# Shaping a minibinder against glutamyl-tRNA amidotransferase

The starting design is an 89-residue helical minibinder that lays its first helix across the target, a glutamyl-tRNA amidotransferase from the Bacteroidota/Chlorobiota group (possibly a single domain of it). None of these binders has been made or assayed; all structures and outcomes are computed.

Target sequence: MLKERIAEDLKTAMRNQSEVRRRTLRSLRAALREKELDEHQEGEPEGEPSAVLTEQQERTVLQKQAKQRRESLQQYEEAGRDDLAEKERAELAVIETYLPERLSDEELERELREIIERTGATSQADMGQVMGEAMERLRGRAQGRRVQQRVQEMLSG

Starting binder: SDLSPDEQAEERAKLRKRILRNMKGRAKYIKAIIEELEADGDNPEELKKAKDILKEFMKAEKAFQAGLSIDDLIEKYDYPELVKKIFSV

Here is the predicted structure of the unmutated complex.
């Protein structure tokens, strides 16, 4: 679970005095906690039944945090504030270490070829089955629209 | 190449299972798109469109699981058009 890994890495970052890493990990922990509280407040009973996020929910929170840094990075670059842009870039790099590596085009084709072969898919009529398998295996490693377009091309012959 | 009544029933059951499997896969796809749009936060109109499409799709899936005929899935839910909408998001 990302929550536990981030908490452990924060303890290590405090010992190693990495200011950027500590600041970033604290913000990730806070964002995960905020998401947990939002899930709990949706009419849940007393206690903690919604305090545990799924792995997909944790990834979604981290993806949002990364997106916010990318947006700030672009804004600072456009304003000529390279000092602030560098800080955002450094935080973004820390966040990305907790996200799955994004698939290259070659890796995506290899994964999709395996799925197509395993399912026996031969045409657009099989698109739904292939996409179901692909979304389950590749979620977070490639954008869904990119996956869909590639599968569509591969099944078109 | 006419099939016996028993063979025809078996082929229809196989087709129904294949349609359900594809429906479930398409639902997984649009749900993933919704999660991506929620994480981005930049496209509220597209998020609304994706959620509306999922709502229509889940109604069709529920009816088909409950026994809706393939003909009615096509005619009453306009399923081929619904599938096109899912992959256009």
């Amino acid at each position: 679970m990302l929550k536990e890994r981030i908490a452990e890495d924060l303890k290590t970052a405090m010992r190693n005095q990495s200011e950027v890493r500590r600041r970033t990990l604290r913000s990730l922990r806070a964002a995960l906690r905020e998401k947990e509280l939002d899930e709990h407040q949706e009419g849940e009973p007393e206690g903690e039944p919604s305090a545990v996020l799924t792995e997909q929910q944790e990834r979604t929170v981290l993806q949002k945090q990364a997106k916010q840094r990318r947006e700030s990075l672009q804004q600072y670059e456009e304003a000529g504030r390279d000092d602030l842009a560098e800080k955002e870039r450094a935080e973004l790099a820390v966040i990305e270490t907790y996200l799955p590596e994004r698939l290259s085009d070659e890796e995506l084709e290899r994964e999709l070829r395996e799925i197509i072969e395993r399912t026996g898919a031969t045409s657009q009529a099989d698109m739904g089955q292939v996409m179901g398998e692909a979304m389950e295996r590749l979620r977070g490693r490639a954008q869904g629209r990119r996956v869909q377009q590639r599968v569509q091309e591969m099944l078109s012959g | 190449s006419d099939l016996s009544p028993d063979e025809q029933a078996e082929e229809r059951a196989k087709l129904r299972k294949r349609i359900l499997r594809n429906m479930k896969g398409r639902a997984k796809y649009i749900k993933a798109i919704i999660e991506e749009l929620e994480a981005d936060g930049d496209n509220p109109e597209e998020l609304k469109k994706a959620k509306d499409i999922l709502k229509e799709f889940m109604k069709a899936e529920k009816a088909f699981q409950a026994g809706l005929s393939i003909d009615d899935l096509i005619e009453k839910y306009d399923y081929p058009e619904l599938v096109k909408k899912i992959f256009s998001v």

Along binder helix 1, N22 hydrogen-bonds to the backbone of target G128 and Q129, and Y29 rests against target M131, M135, G144 and Q148. Binder K28 and E35 form salt bridges with target E136 and R139. From helix 4, binder F87 reaches target M127, M131 and Q148.

Each round edits the parent, meaning the best binder so far.

## Helix 1 and its neighbor, helix 4

Q: Consider R18Q in round 1, replacing a helix 1 arginine with no steady target contact. Does it raise, lower, or preserve predicted binding?

A: Preserves it, roughly, so the parent stays. Q18 grazes target A125 and D126, while binder E35 loses its salt bridge with target R139. These changes may be minor or may offset each other.

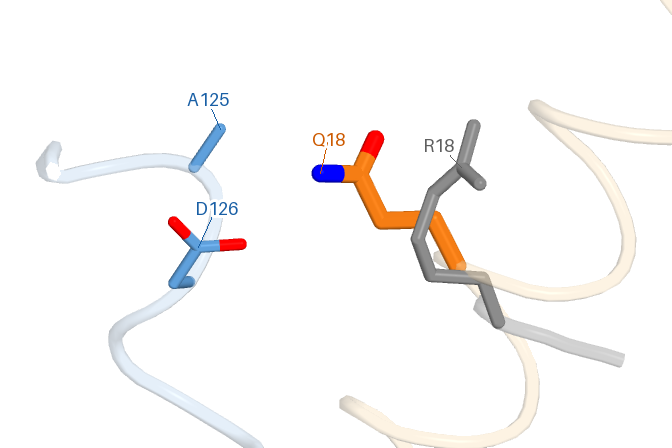
R18Q beside target A125 and D126, with the old side chain gray, the new one orange and target residues blue. Throughout, dashed lines are the polar contacts of just the one model drawn; only those that persist from model to model count as bonds in the text.

Q: In round 2, binder R26 lies against target G128, and Y29 against target M131, M135, G144 and Q148. Does the R26K, Y29S variant enhance binding?

A: No, predicted binding falls sharply, and the binder cannot be placed reliably. Serine is probably too small and polar to cover the methionines as an aromatic ring does, though R26K may share the blame.

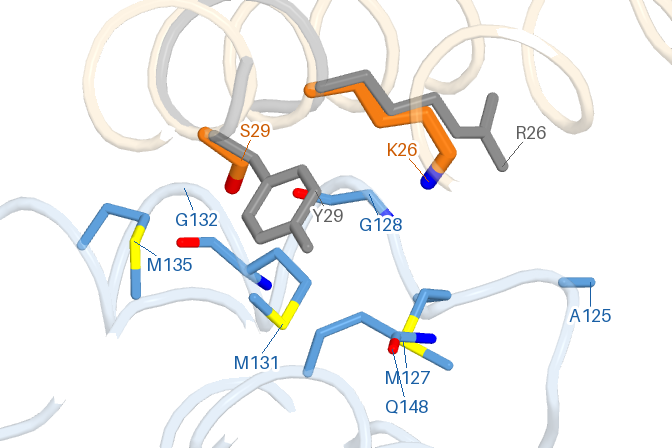
Y29S and R26K laid onto the parent's pose, near target G128, M131, M135 and Q148.

Q: Round 3 alters G25, which skims target G128, M131 and G132; E35, paired with target R139; and F87, nestled against target M127, M131 and Q148. What is your best estimate: do G25T, E35L and F87S strengthen, weaken or preserve binding?

A: They weaken it greatly, by this estimate, leaving no dependable pose. Crowding at position 25, a lost charge and a missing hydrophobic ring are all plausible causes.

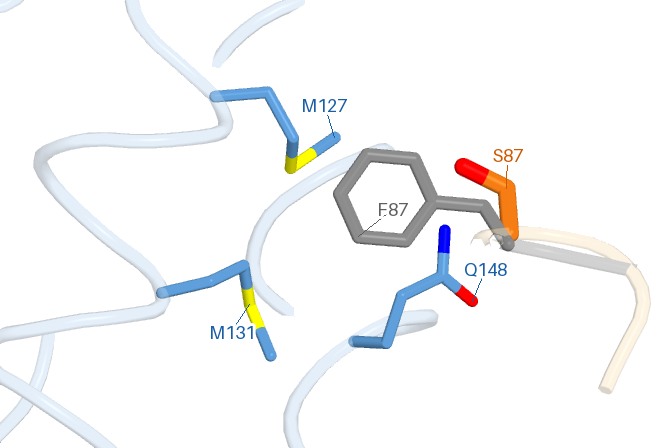
F87S laid onto the parent's pose, with target M127, M131 and Q148.

Q: Consider I86V in round 4, trimming a helix 4 residue that makes no lasting target contact. Does it raise, lower, or preserve predicted binding?

A: Raises it, and I86V is carried forward. V86 makes no lasting contact either, so the contacts do not explain the gain. A smaller side chain might help the helix settle next to binder F87.

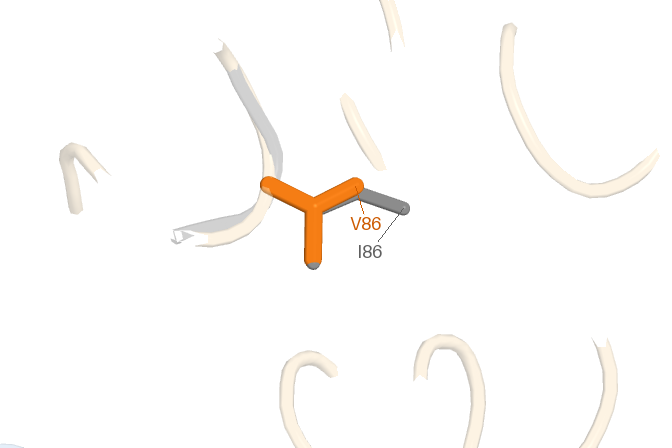
I86V, with no target residue close enough to draw.

## The end of helix 1 and its loop

Q: In round 5, E36 touches target Q143 and hydrogen-bonds to the backbone of target G144. Loop residue D42 pairs with target K67, near the like-charged target E71. Does the E36D, D42H variant enhance binding?

A: No, predicted binding is much reduced, with no trustworthy pose. The shorter aspartate may fall short of the backbone, and a mostly neutral histidine would be a poor partner for lysine.

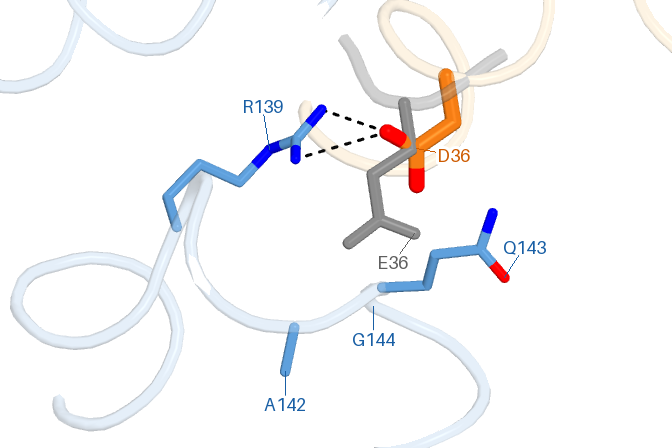
E36D with target R139, A142, Q143 and G144.

Q: Round 6 alters D40, held to target K67 by a salt bridge and a backbone hydrogen bond; G41, a loop residue without a steady partner; and F87, on target M127, M131 and Q148. Would you estimate that D40W, G41Y and F87Q strengthen, weaken or preserve binding?

A: They weaken it severely, by this estimate, and the binder's placement becomes uncertain. Bulky rings may distort the turn while removing its acid at position 40, and glutamine probably suits the methionines poorly.

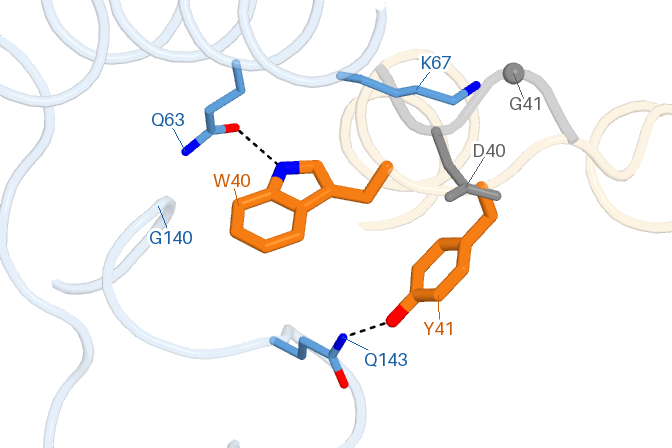
D40W and G41Y with target Q63, K67, G140 and Q143.

Q: Consider A39V and V89L in round 7. A39 brushes target Q63, K64 and K67, while the terminal V89 hydrogen-bonds through its backbone to target R145. Do the edits raise, lower, or preserve predicted binding?

A: They roughly preserve it, and neither is kept. V39 settles against target T60 and Q63, but binder F87 loses its packing with target M131, perhaps an even trade. L89 retains the backbone bond, which needs no particular side chain.

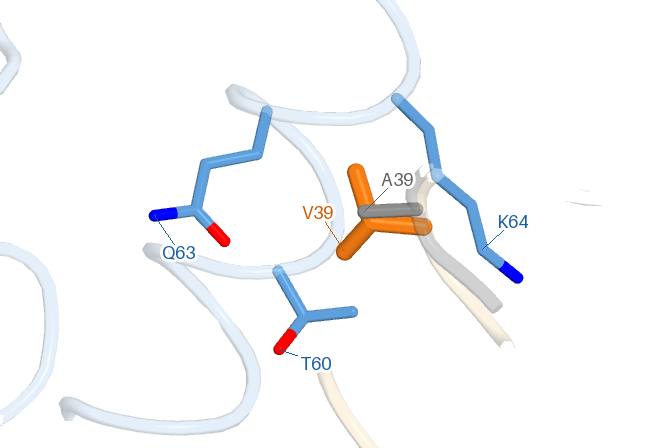
A39V with target T60, Q63 and K64.

## Along helix 1 and behind the interface

Q: In round 8, R26 leans on target G128, while R18 and K31 lack steady target partners. Does the R18Q, R26Q, K31E variant enhance binding?

A: Yes, it enhances predicted binding and becomes the parent. Q18 hydrogen-bonds to target D126, Q26 only grazes target G128, and E31 just reaches target R139. Swapping lysine for glutamate near that arginine may improve the electrostatics. R18Q alone changes little in round 1, which points toward the other edits or the combination.

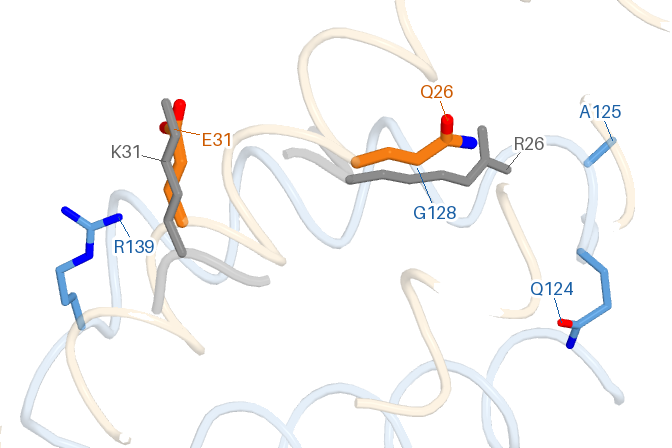
R26Q and K31E with target Q124, A125, G128 and R139.

Q: In round 9, I33 sits on target G144, and E35 touches target Q56 while pairing with target R139. What is your best estimate: do I33E and E35W strengthen, weaken or preserve binding?

A: They weaken it greatly, by this estimate, and no clear pose emerges. Tryptophan cannot form the salt bridge, and glutamate at position 33 may be costly to bury against the target's backbone.

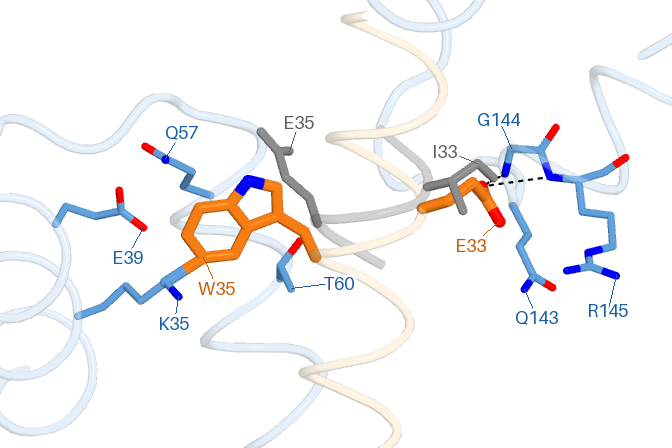
E35W and I33E with target Q57, T60, Q143, G144 and R145.

Q: Consider V83M in round 10, at a helix 4 position with no regular target contact. Does it raise, lower, or preserve predicted binding?

A: Lowers it. M83 finds no steady partner either. Elsewhere, binder E46 gains a salt bridge with target R145, and binder N22 loses its hydrogen bond to the backbone of target G128. The longer side chain may shift the binder's helices.

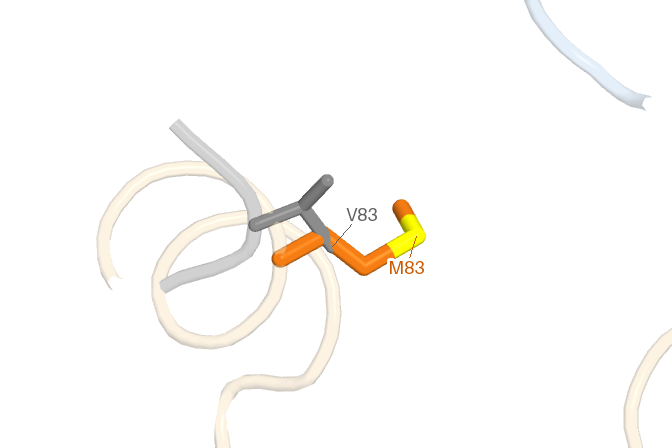
V83M, with no target residue near enough to show.

## Facing the target helix around G128

Q: In round 11, R21 brushes target Q129, G25 skims target G128, M131 and G132, and D42 pairs with target K67. Does the R21H, G25I, D42S variant enhance binding?

A: No, predicted binding drops steeply, without a reliable pose. Glycines let helices approach closely, so isoleucine may wedge these two apart. Removing the acid at position 42 could also contribute.

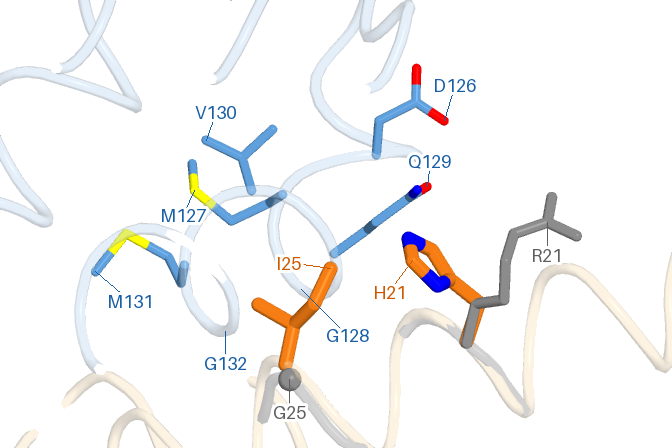
G25I and R21H laid onto the parent's pose, facing target G128, Q129, M131 and G132.

Q: Round 12 alters G25, on that same target patch, and V89, whose backbone bonds to target R145. Would you estimate that G25L and V89D strengthen, weaken or preserve binding?

A: They weaken it severely, by this estimate, and the pose is again uncertain. Threonine, isoleucine and leucine at position 25 all accompany large losses. That suggests a lack of room, although none is tried alone.

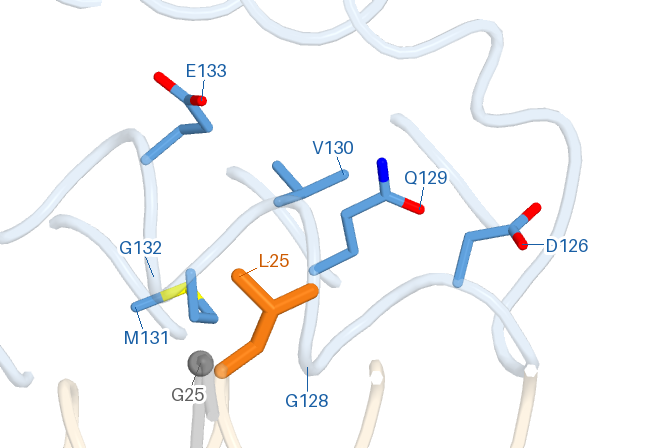
G25L laid onto the parent's pose, facing target G128, Q129, M131 and G132.

Q: Consider N22G, E35K and E38A in round 13. N22 hydrogen-bonds to the backbone of target A125, G128 and Q129, E35 meets target Q56 and R139, and E38 grazes target K64. Do the edits raise, lower, or preserve predicted binding?

A: They lower it sharply, and the binder finds no convincing position. Glycine removes the hydrogen-bonding amide and may loosen the helix, while lysine at position 35 probably repels target R139.

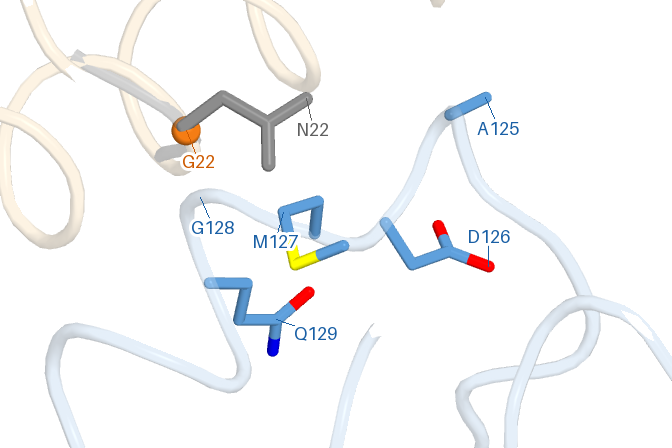
N22G laid onto the parent's pose, with target A125 through Q129.

Q: In round 14, Q18 hydrogen-bonds to target D126, while K59 in helix 2 and E75 in helix 3 have no steady target contact. Does the Q18R, K59A, E75K variant enhance binding?

A: No, predicted binding is essentially unaltered, and the parent stays. R18 forms a salt bridge with target D126, binder E46 forms one with target R145, and binder E35 hydrogen-bonds to target Q56. Such polar contacts may add little because water competes for them.

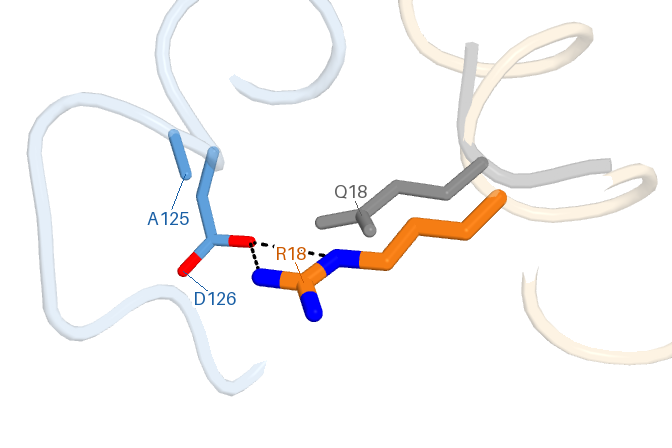
Q18R beside target A125 and D126.

## Around target R145 and the methionine patch

Q: In round 15, I33 rests on target G144, and F57 in helix 2 has no lasting target contact. What is your best estimate: do I33R and F57V strengthen, weaken or preserve binding?

A: They strengthen it, by this estimate, and both join the parent. R33 lies against target G144 and R145, while V57 still has no steady partner. Arginine's added packing may outweigh its repulsion from target R145, or F57V may help from within the binder.

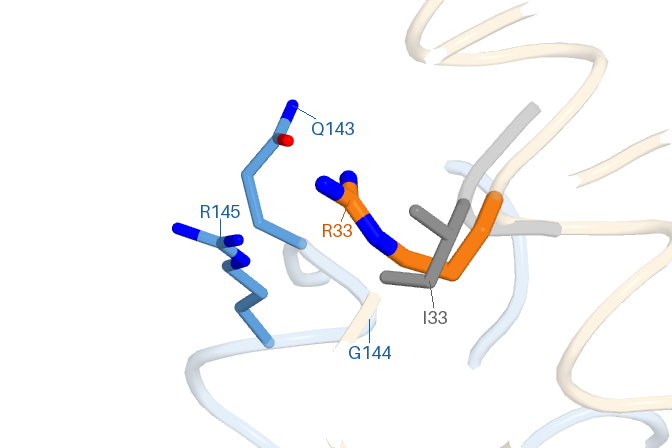
I33R with target Q143, G144 and R145.

Q: Consider A9E, R33I and F87Y in round 16. A9, early in helix 1, has no regular target contact, R33 meets target G144 and R145, and F87 covers target M127, M131 and Q148. Do the edits raise, lower, or preserve predicted binding?

A: They lower it. I33 does not pack against target R145, and Y87 loses target M131, although binder Q18 gains packing with target A125. The lost packing or tyrosine's polar hydroxyl may be responsible. Round 7 loses that methionine contact with little net effect, so it is unlikely to be the whole explanation.

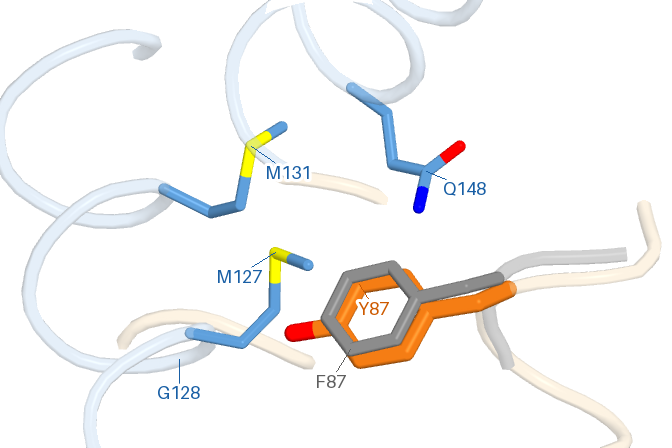
F87Y with target M127, G128, M131 and Q148.

Q: In round 17, Y29 spans target M131, M135, G144 and Q148, and R33 adjoins target G144 and R145. Does the Y29R, R33K variant enhance binding?

A: No, predicted binding is far weaker, with no dependable placement. Arginine would bring a charge onto the hydrophobic methionines. As with Y29S, the missing ring is the likely cause, though a second edit again clouds the inference.

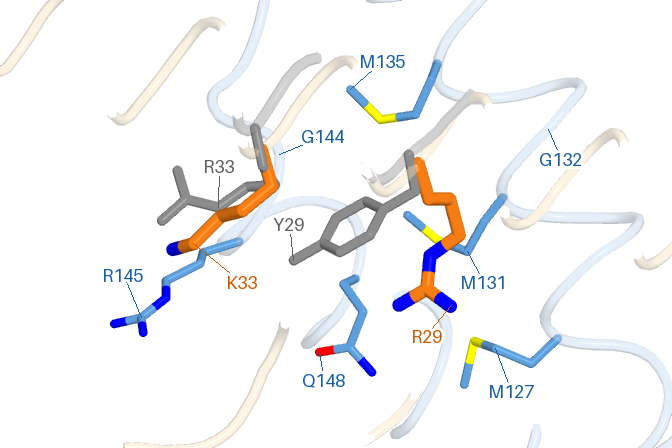
Y29R and R33K laid onto the parent's pose, with target M131, M135, G144, R145 and Q148.

Q: In round 18, N22 bonds to the backbone of target A125, G128 and Q129, Q26 grazes target G128, and V89 bonds through its backbone to target R145. Would you estimate that N22I, Q26T and V89Q strengthen, weaken or preserve binding?

A: They weaken it, by this estimate. I22 merely brushes the asparagine's former partners, and binder Q18 loses its bond to target D126, although binder F87 gains packing with target G128. T26 and Q89 keep their predecessors' contacts, so the lost amide at position 22 is the likeliest cause.

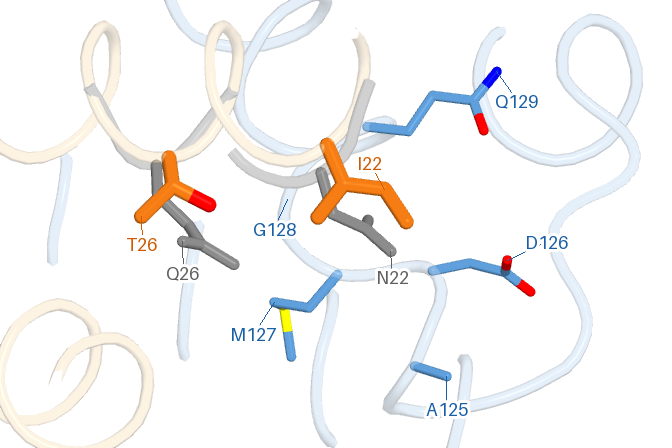
N22I and Q26T with target A125 through Q129.

## The whole interface

The best design comes from round 15 and carries R18Q, R26Q, K31E, I33R, F57V and I86V. It is predicted to bind far better than the start, with a confidently modelled interface.

Final binder: SDLSPDEQAEERAKLRKQILRNMKGQAKYIEARIEELEADGDNPEELKKAKDILKEVMKAEKAFQAGLSIDDLIEKYDYPELVKKVFSV

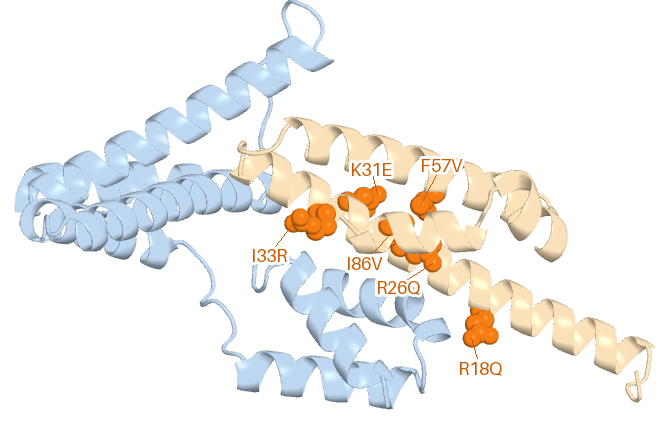
The final complex, with the target pale blue, the binder pale orange and side chains that differ from the start as orange spheres.

The predictions favor aromatic rings over the target's methionines, with tyrosine at binder position 29 and phenylalanine at 87. Facing the target helix around G128, they favor asparagine at 22 for backbone hydrogen bonds and glycine at 25 for a close approach.

Around this center, the favored design matches charges: binder K28 with target E136, binder E31 and E35 near target R139, and binder D40 and D42 with target K67. Binder E36 reaches the backbone of target G144, and binder R33 lies against target R145 despite their like charges. Position 18 accepts glutamine or arginine, while valines are favored at 83 and 86, off the contact surface.

The predictions argue against bulk at 25, small or more polar replacements at 29 and 87, loss of the amide at 22, and shortening or removing the acids near the end of helix 1. Most of these cautions rest on combined edits, so the share of each position remains an inference.